# Fitting a nanobody to a DUF397 protein

How does a binder grip a surface where oily side chains, carboxylates and bare backbone lie side by side? Nonpolar groups gain from being covered, while polar groups need new partners for the water they give up. That is the problem at this site on our target, a DUF397 domain-containing protein from Actinomadura.

The target sequence: MGRLRIRSLKVGEDAYRWSAGHVHGPDGADCREVVRIARTGHRGRGLQVTFRPGRGLLVNDGYPMHDGLVWRAADDAPLNLHLPSVVRAVLDAAVERGWDTRSDLDLDGWELLDAVVARLPSAP

Our starting nanobody: QVQLVESGGGLVQPGGSLRLSCAASGFTISIYAMGWYRQAPGKQRELVARFFYYAPSYYADSVKGRFTISGDNAKNTVYLQMNSLKPEDTAVYYCNAIDLSKATGTSTKHYWGQGTQVTVSS

Backbone model:
């Protein structure tokens, strides 16, 4: 069982723990990229944002050097889910969609992606 | 410094084949995300293929079954084998590399080669 590395993120007075990376289901099936965010001290799972591969939906397939990578082929704007700035954008986008930061919530990352990208610097 | 040099383009009849090569320097292809794009006159550049090590590589629907991307880590080179070529495949083909440590959406740094022309014509 692969363990994702736990890291910290501070937002004003609030502290969060987060992890990101590639996850497999049983027998190595159901590969996906996942971000997990929870308040420090939260007893449940917190927020889980999942990116599954699909037509024109690219994710890392478990290759360690590309861990955390997601993007849509059409817009060519990849995100590395291991970057703290990207994770902060994920957190903020989830809150904008109604996550109260204190409950467990599962979101489809592709549905959140536009809001995440909008919260990051634009190309000059 | 990152450099990508494409080769193998040319003029070919419909149904023919070409093999494009992209020789990389200044980084190891196994640690960047490598891919091929193309741009036909008057059109936007489009992703054709993206190389994956642990899963089937990505292909645009228009080339699936006809094009194959592969990598040779020893030569630090990525290839695009193009079979059953059609006039619609006529474009400048570009090798692309992305440093995933800096993938931040629209500000992500892409590295591009100079391109190689592929022309499919009777």
């Amino acid at each position: 069982m692969g363990r994702l590395r736990i890291r910290s993120l501070k937002v004003g007075e609030d502290a969060y723990r987060w992890s990101a990376g590639h996850v497999h289901g049983p027998d190595g099936a159901d590969c996906r990229e996942v971000v997990r965010i929870a308040r420090t001290g939260h007893r449940g799972r917190g927020l889980q944002v999942t990116f599954r591969p699909g037509r024109g939906l690219l994710v890392n397939d478990g290759y360690p050097m590309h861990d955390g990578l997601v993007w849509r082929a059409a817009d060519d704007a990849p995100l590395n889910l291991h970057l703290p700035s990207v994770v902060r954008a994920v957190l903020d986008a989830a809150v904008e969609r109604g996550w109260d930061t204190r409950s467990d919530l599962d979101l489809d990352g592709w549905e959140l992606l536009d809001a995440v990208v909008a919260r990051l610097p634009s190309a000059p | 410094q990152v450099q990508l040099v494409e080769s193998g383009g040319g003029l070919v009849q419909p149904g023919g084949s070409l093999r494009l090569s992209c020789a990389a320097s200044g980084f190891t292809i196994s640690i960047y995300a490598m891919g091929w794009y193309r741009q036909a006159p008057g059109k936007q550049r489009e992703l054709v293929a993206r190389f994956f090590y642990y899963a089937p590589s990505y292909y645009a629907d228009s080339v699936k079954g006809r094009f194959t991307i592969s990598g040779d880590n020893a030569k630090n080179t990525v290839y695009l084998q193009m079979n059953s070529l059609k006039p619609e495949d006529t474009a400048v083909y570009y090798c692309n590399a992305i440093d995933l440590s800096k993938a931040t959406g629209t500000s992500t740094k892409h590295y591009w080669g100079q391109g190689t022309q592929v022309t499919v014509s009777s």

Plausible as they are, the structures and binding effects here are predictions, not measurements. Numbering runs sequentially along each chain, and residues belong to the nanobody unless marked as the target's.

At the outset, the CDR3 loop forms backbone-to-backbone hydrogen bonds from Ala103 to target Asn80 and from Gly105 to target Pro78. CDR2 covers target Leu58, Tyr63 and Trp71, CDR1 reaches target Met65, and framework Tyr37 hydrogen-bonds to target Asp76. This design is the current lead until a variant outranks it.

## 1. Positions 98, 102 and 110

We begin with phenylalanine in place of Ile98 and arginine in place of both Lys102 and His110. The variant ranks far worse.

Ile98 rests on target Pro78, and the larger ring adds target Trp71 and Ala77. Arg110 turns a glancing contact with target Asp76 into a salt bridge, while Arg102 finds no steady partner. But the nanobody shifts, and Ser30 and Tyr53 lose target Tyr63. The local gains may come at a price elsewhere.

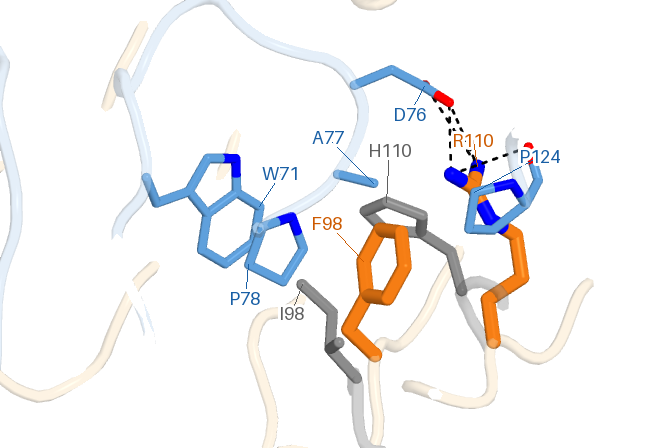
Phe98 and Arg110 near target Trp71, Asp76 and Pro78, with old side chains gray, new ones orange and target residues blue. In every panel, a dashed line is a polar contact in that particular model; some don't hold up in repeat predictions, and the text doesn't count them.

## 2. Positions 101 and 107

With alanine in place of Ser101 and tyrosine in place of Ser107, the design ranks far worse.

Position 101 stays at the fringe of target Asn80 and Leu83. Tyr107 leans on target Ser122 and Ala123, which serine only brushes, but Thr108 loses its packing against target Pro78. The ring may displace the loop, though we cannot yet separate the mutations.

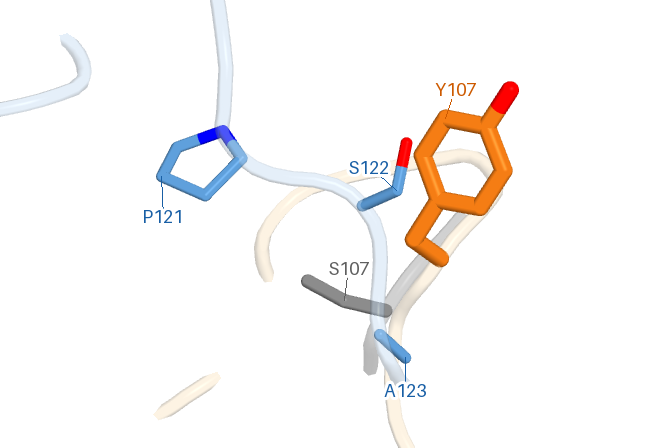
Tyrosine in place of Ser107, near target Pro121, Ser122 and Ala123.

## 3. Position 101

Phenylalanine in place of Ser101 ranks worse than the current lead.

Serine skims target Asn80 and Leu83, whereas the ring reaches target Met65. Aromatic rings usually suit methionine, so this contact does not explain the decline.

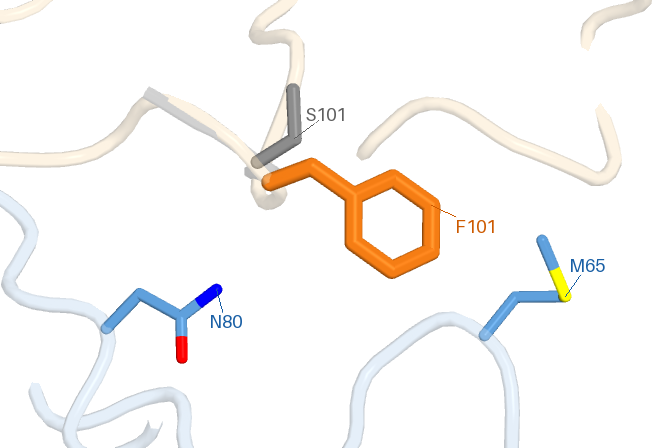
Phenylalanine in place of Ser101, with target Met65 and Asn80.

## 4. Position 101

Now take alanine in place of Ser101 alone. It ranks worse.

Its own light contacts are unchanged. Leu47, Thr104 and Thr106 gain packing, but Ser30 and Tyr53 release target Tyr63, suggesting that even a hydroxyl can influence distant contacts. Variant 2 falls further, which implicates its Tyr107.

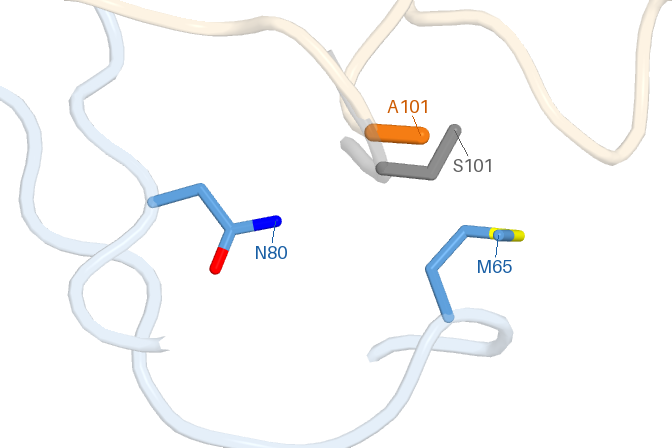
Alanine in place of Ser101, with target Met65 and Asn80.

## 5. Positions 30, 101 and 106

This variant carries aspartate in place of Ser30, glycine in place of Ser101 and leucine in place of Thr106, and it ranks worse.

Leu106 settles against target Pro121, which threonine only grazes. However, position 30 loses its backbone hydrogen bond to target Tyr63, Gly101 has no lasting contact, and Ala103 leaves target Leu79. Glycine may loosen the loop, but the blame could be shared.

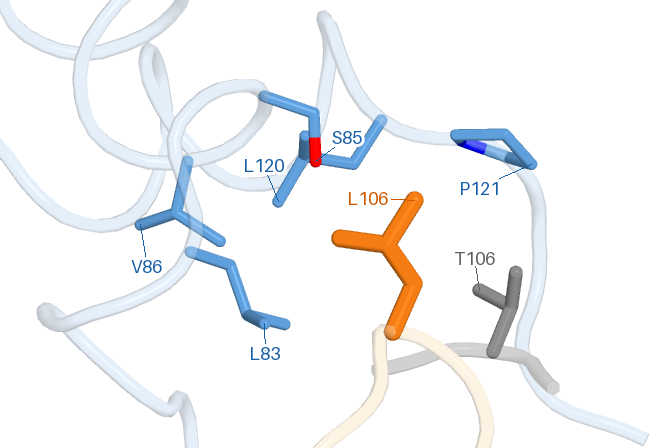
Leucine in place of Thr106, near target Leu120 and Pro121, with the old binder laid onto the new pose.

## 6. Positions 102 and 108

Put tyrosine in place of Lys102 and arginine in place of Thr108, and the result ranks far worse.

No reliable binding arrangement emerges. In the current lead, Lys102 hardly meets target Leu83, while Thr108 both lies against target Pro78 and hydrogen-bonds to its backbone. Losing that compact, dual-purpose residue is a plausible cause.

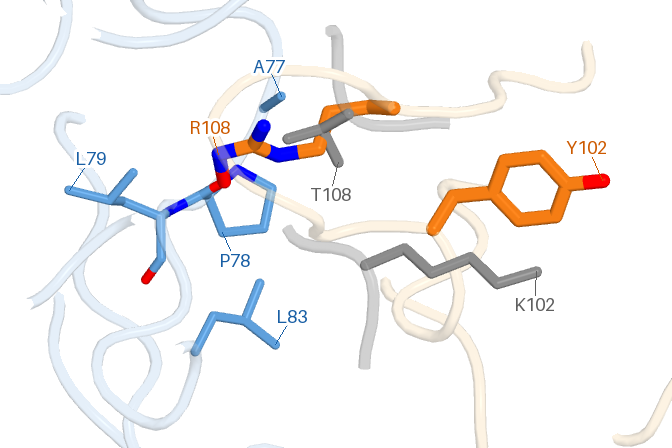
Arg108 and Tyr102 replacing threonine and lysine, with target Pro78, Leu79 and Leu83.

## 7. Positions 52, 53 and 55

In CDR2, we have histidine in place of Phe52, serine in place of Tyr53 and glycine in place of Ala55. Together they rank worse.

His52 keeps target Leu58 and adds target Asp61. The two smaller residues surrender packing, Ser53 against target Tyr63 and Gly55 against target Asp61. Perhaps the loop now buries too little nonpolar surface.

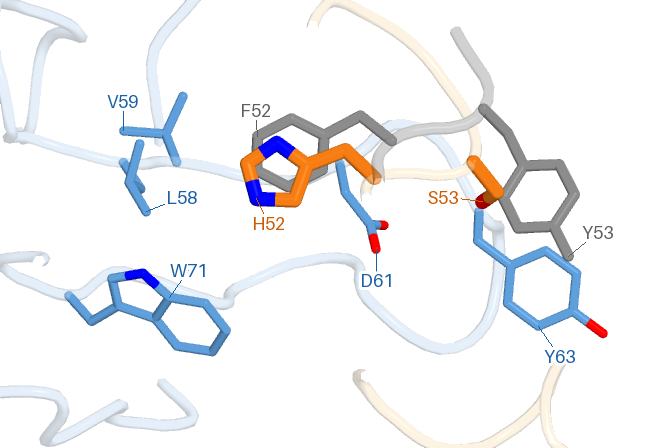
His52 and Ser53 replacing phenylalanine and tyrosine, with target Leu58, Asp61 and Tyr63.

## 8. Positions 55 and 107

Valine in place of Ala55, paired with tyrosine in place of Ser107, ranks far worse.

The nanobody cannot be placed with confidence. Ala55 normally sits against target Asp61, and Ser107 skirts the target's tail. Either site may be short of room, and Tyr107 has now accompanied two large declines.

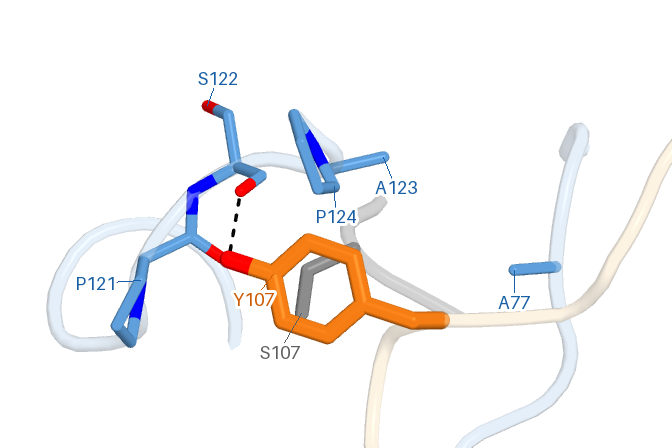
Tyrosine in place of Ser107, with target Ala77 and Pro121 through Pro124.

## 9. Position 98

On its own, phenylalanine in place of Ile98 ranks far worse.

Isoleucine fits against target Pro78, but with the ring the complex is too uncertain to read. Extra hydrophobic bulk here is apparently not enough.

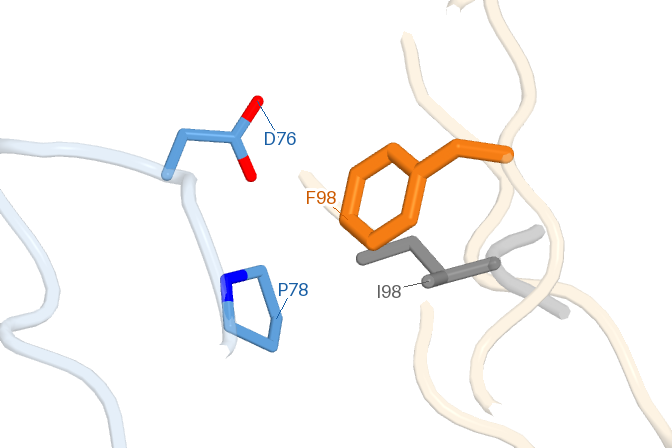
Phenylalanine in place of Ile98, with target Asp76 and Pro78.

## 10. Positions 56, 98 and 110

Next come methionine in place of Pro56, phenylalanine in place of Ile98 and arginine in place of His110. This variant ranks better and becomes the current lead.

Phe98 keeps target Pro78 and adds target Trp71 and Asp76. Arg110 hydrogen-bonds to the backbone of that aspartate, which histidine scarcely reaches. Met56, like proline, has no steady contact.

Compare variant 1: the only differences are Met56 and the retained Lys102. Removing proline may relax CDR2, or Arg102 may have been harmful. The contacts cannot decide.

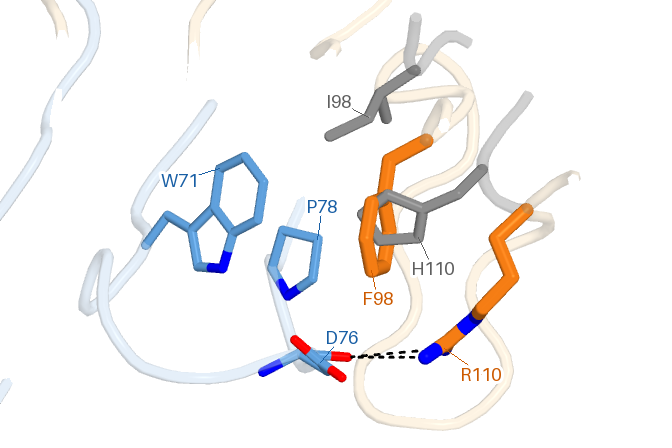
Phe98 and Arg110 replacing isoleucine and histidine, with target Trp71, Asp76 and Pro78.

## 11. Positions 58 and 103

Against the new lead, valine in place of Tyr58 with glutamine in place of Ala103 ranks far worse.

Val58 holds target Ala73 but loses target Ala74. Gln103 meets target His66, abandoning alanine's packing along target Pro78 to Asn80 and its backbone bond to that asparagine. The longer side chain probably cannot fit where the backbones meet, although valine may contribute.

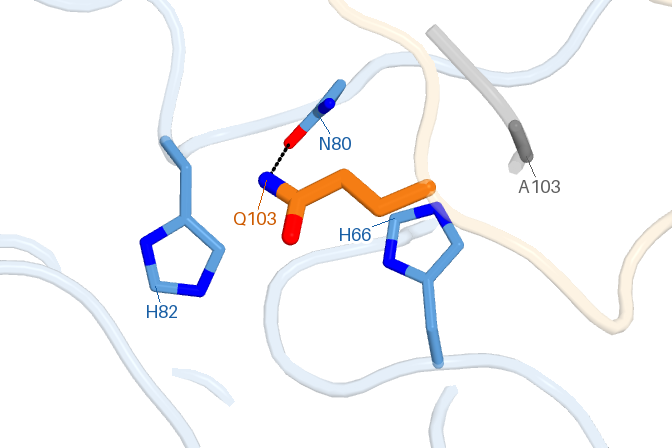
Glutamine in place of Ala103, near target His66 and Asn80, with the old binder laid onto the new pose.

## 12. Position 101

We return to alanine in place of Ser101. Here it ranks better and joins the current lead.

Both residues now hydrogen-bond to target Asn80 through the backbone, which needs no hydroxyl. Packing rearranges elsewhere: Leu47 and Tyr58 gain target Trp71 as Ala33 loses it, and Leu47 replaces Tyr37 against target Asp76. The same mutation ranks worse in variant 4, so its value depends on the surrounding sequence.

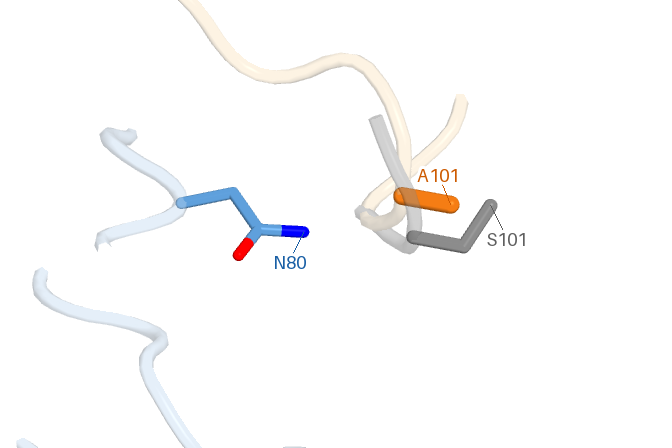
Alanine in place of Ser101, with target Asn80.

## 13. Position 54

With phenylalanine in place of Tyr54, the variant ranks about the same, and the current lead keeps tyrosine.

Either ring lies against target Tyr63, suggesting that the hydroxyl adds little.

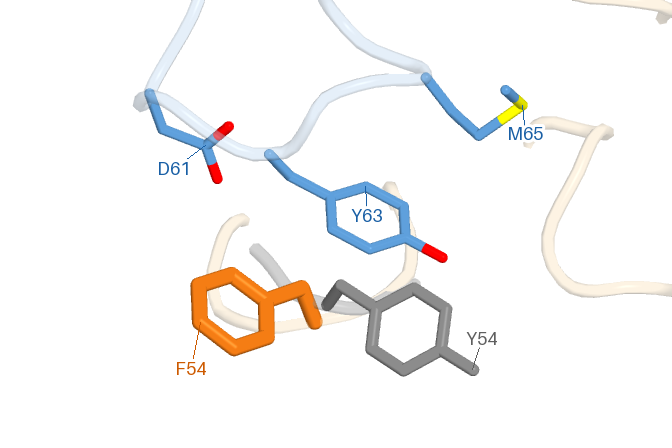
Phenylalanine in place of Tyr54, with target Asp61, Tyr63 and Met65.

## 14. Positions 31 and 105

Combining phenylalanine in place of Ile31 with glutamate in place of Gly105 gives a variant that ranks far worse.

The nanobody shifts, and position 31 trades target Met65 for target Pro64. Glu105 loses glycine's backbone bond to target Pro78 and merely brushes target Leu83. A side chain may obstruct that close approach, though Phe31 could also drive the movement.

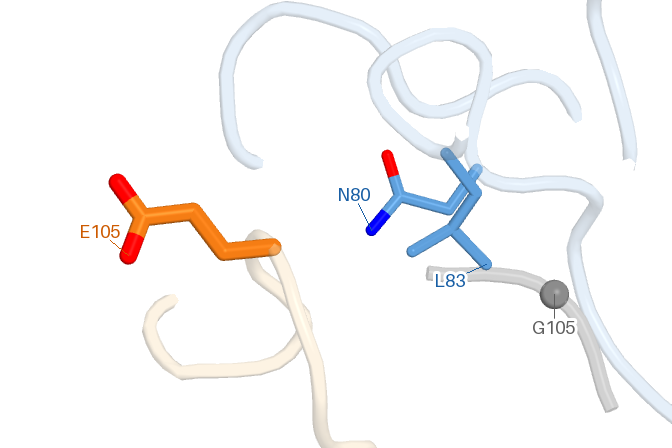
Glutamate in place of Gly105, near target Asn80 and Leu83, with the old binder laid onto the new pose.

## 15. Positions 53 and 58

Glycine in place of Tyr53 and phenylalanine in place of Tyr58 rank better together, and both are carried forward.

By now Tyr53 only grazes target His66, as does glycine. Phe58 preserves the packing against target Trp71 and Ala73. Unchanged contacts leave the gain unexplained, though shedding an idle ring or a hydroxyl near nonpolar surface might help.

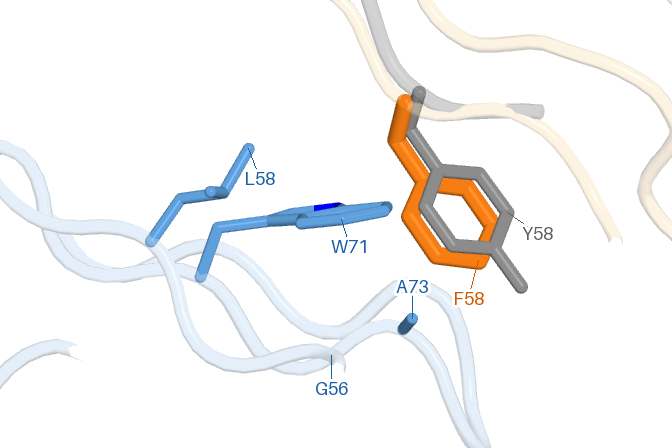
Phenylalanine in place of Tyr58, with target Leu58, Trp71 and Ala73.

## 16. Position 105

Arginine in place of Gly105 ranks far worse.

Glycine bonds to the backbone of target Pro78, whereas arginine yields no trustworthy complex. Since variants with either charge here fare badly, size or backbone geometry seems the likelier problem.

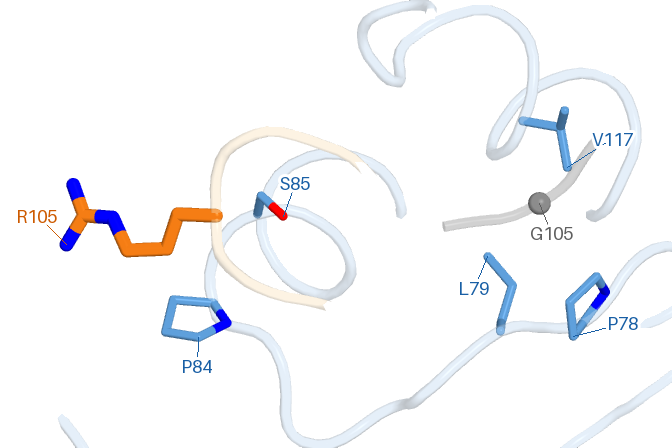
Arginine in place of Gly105, near target Pro78, Leu79 and Val117, with the variant laid onto the earlier design's pose.

## What the predictions favor

Variant 15 is the best overall, ranking far better than the start with a confidently predicted interface. It carries Gly53, Met56, Phe58, Phe98, Ala101 and Arg110.

Its sequence: QVQLVESGGGLVQPGGSLRLSCAASGFTISIYAMGWYRQAPGKQRELVARFFGYAMSFYADSVKGRFTISGDNAKNTVYLQMNSLKPEDTAVYYCNAFDLAKATGTSTKRYWGQGTQVTVSS

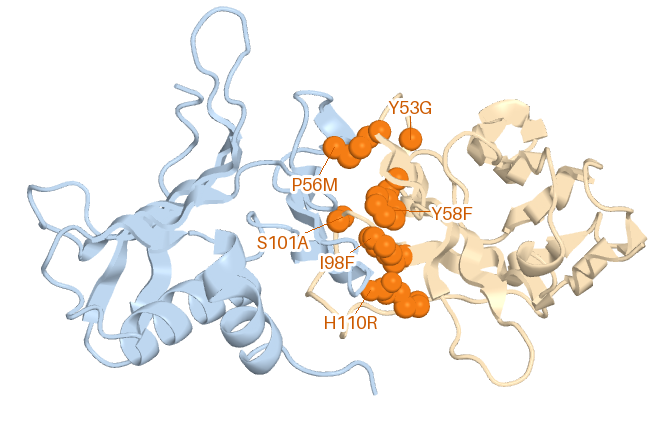
The final complex, with the target pale blue, the binder pale orange and side chains that differ from the start as orange spheres.

The predictions favor a CDR3 that lies close along target Pro78 to Asn80. Small Ala103 and Gly105 supply the backbone pairing, Thr108 and Phe98 cover the proline, and Leu100 meets target Leu69.

Beside that strand, they favor nonpolar cover: Leu47, Phe52 and Phe58 around target Trp71, an aromatic ring at position 54 against target Tyr63, and Ile31 on target Met65. In the final model, Met56 also reaches target Leu58, Asp61 and His66. Target Asp76 receives polar partners, with salt bridges from Arg50 and Arg110 and a hydrogen bond from Tyr37.

They disfavor a long side chain at position 105 and, judging from combined mutations, added bulk at 103, 107 and 108. They also argue against transplanting mutations singly: Phe98 and Ala101 each rank worse alone in the starting nanobody, yet both belong to the best design.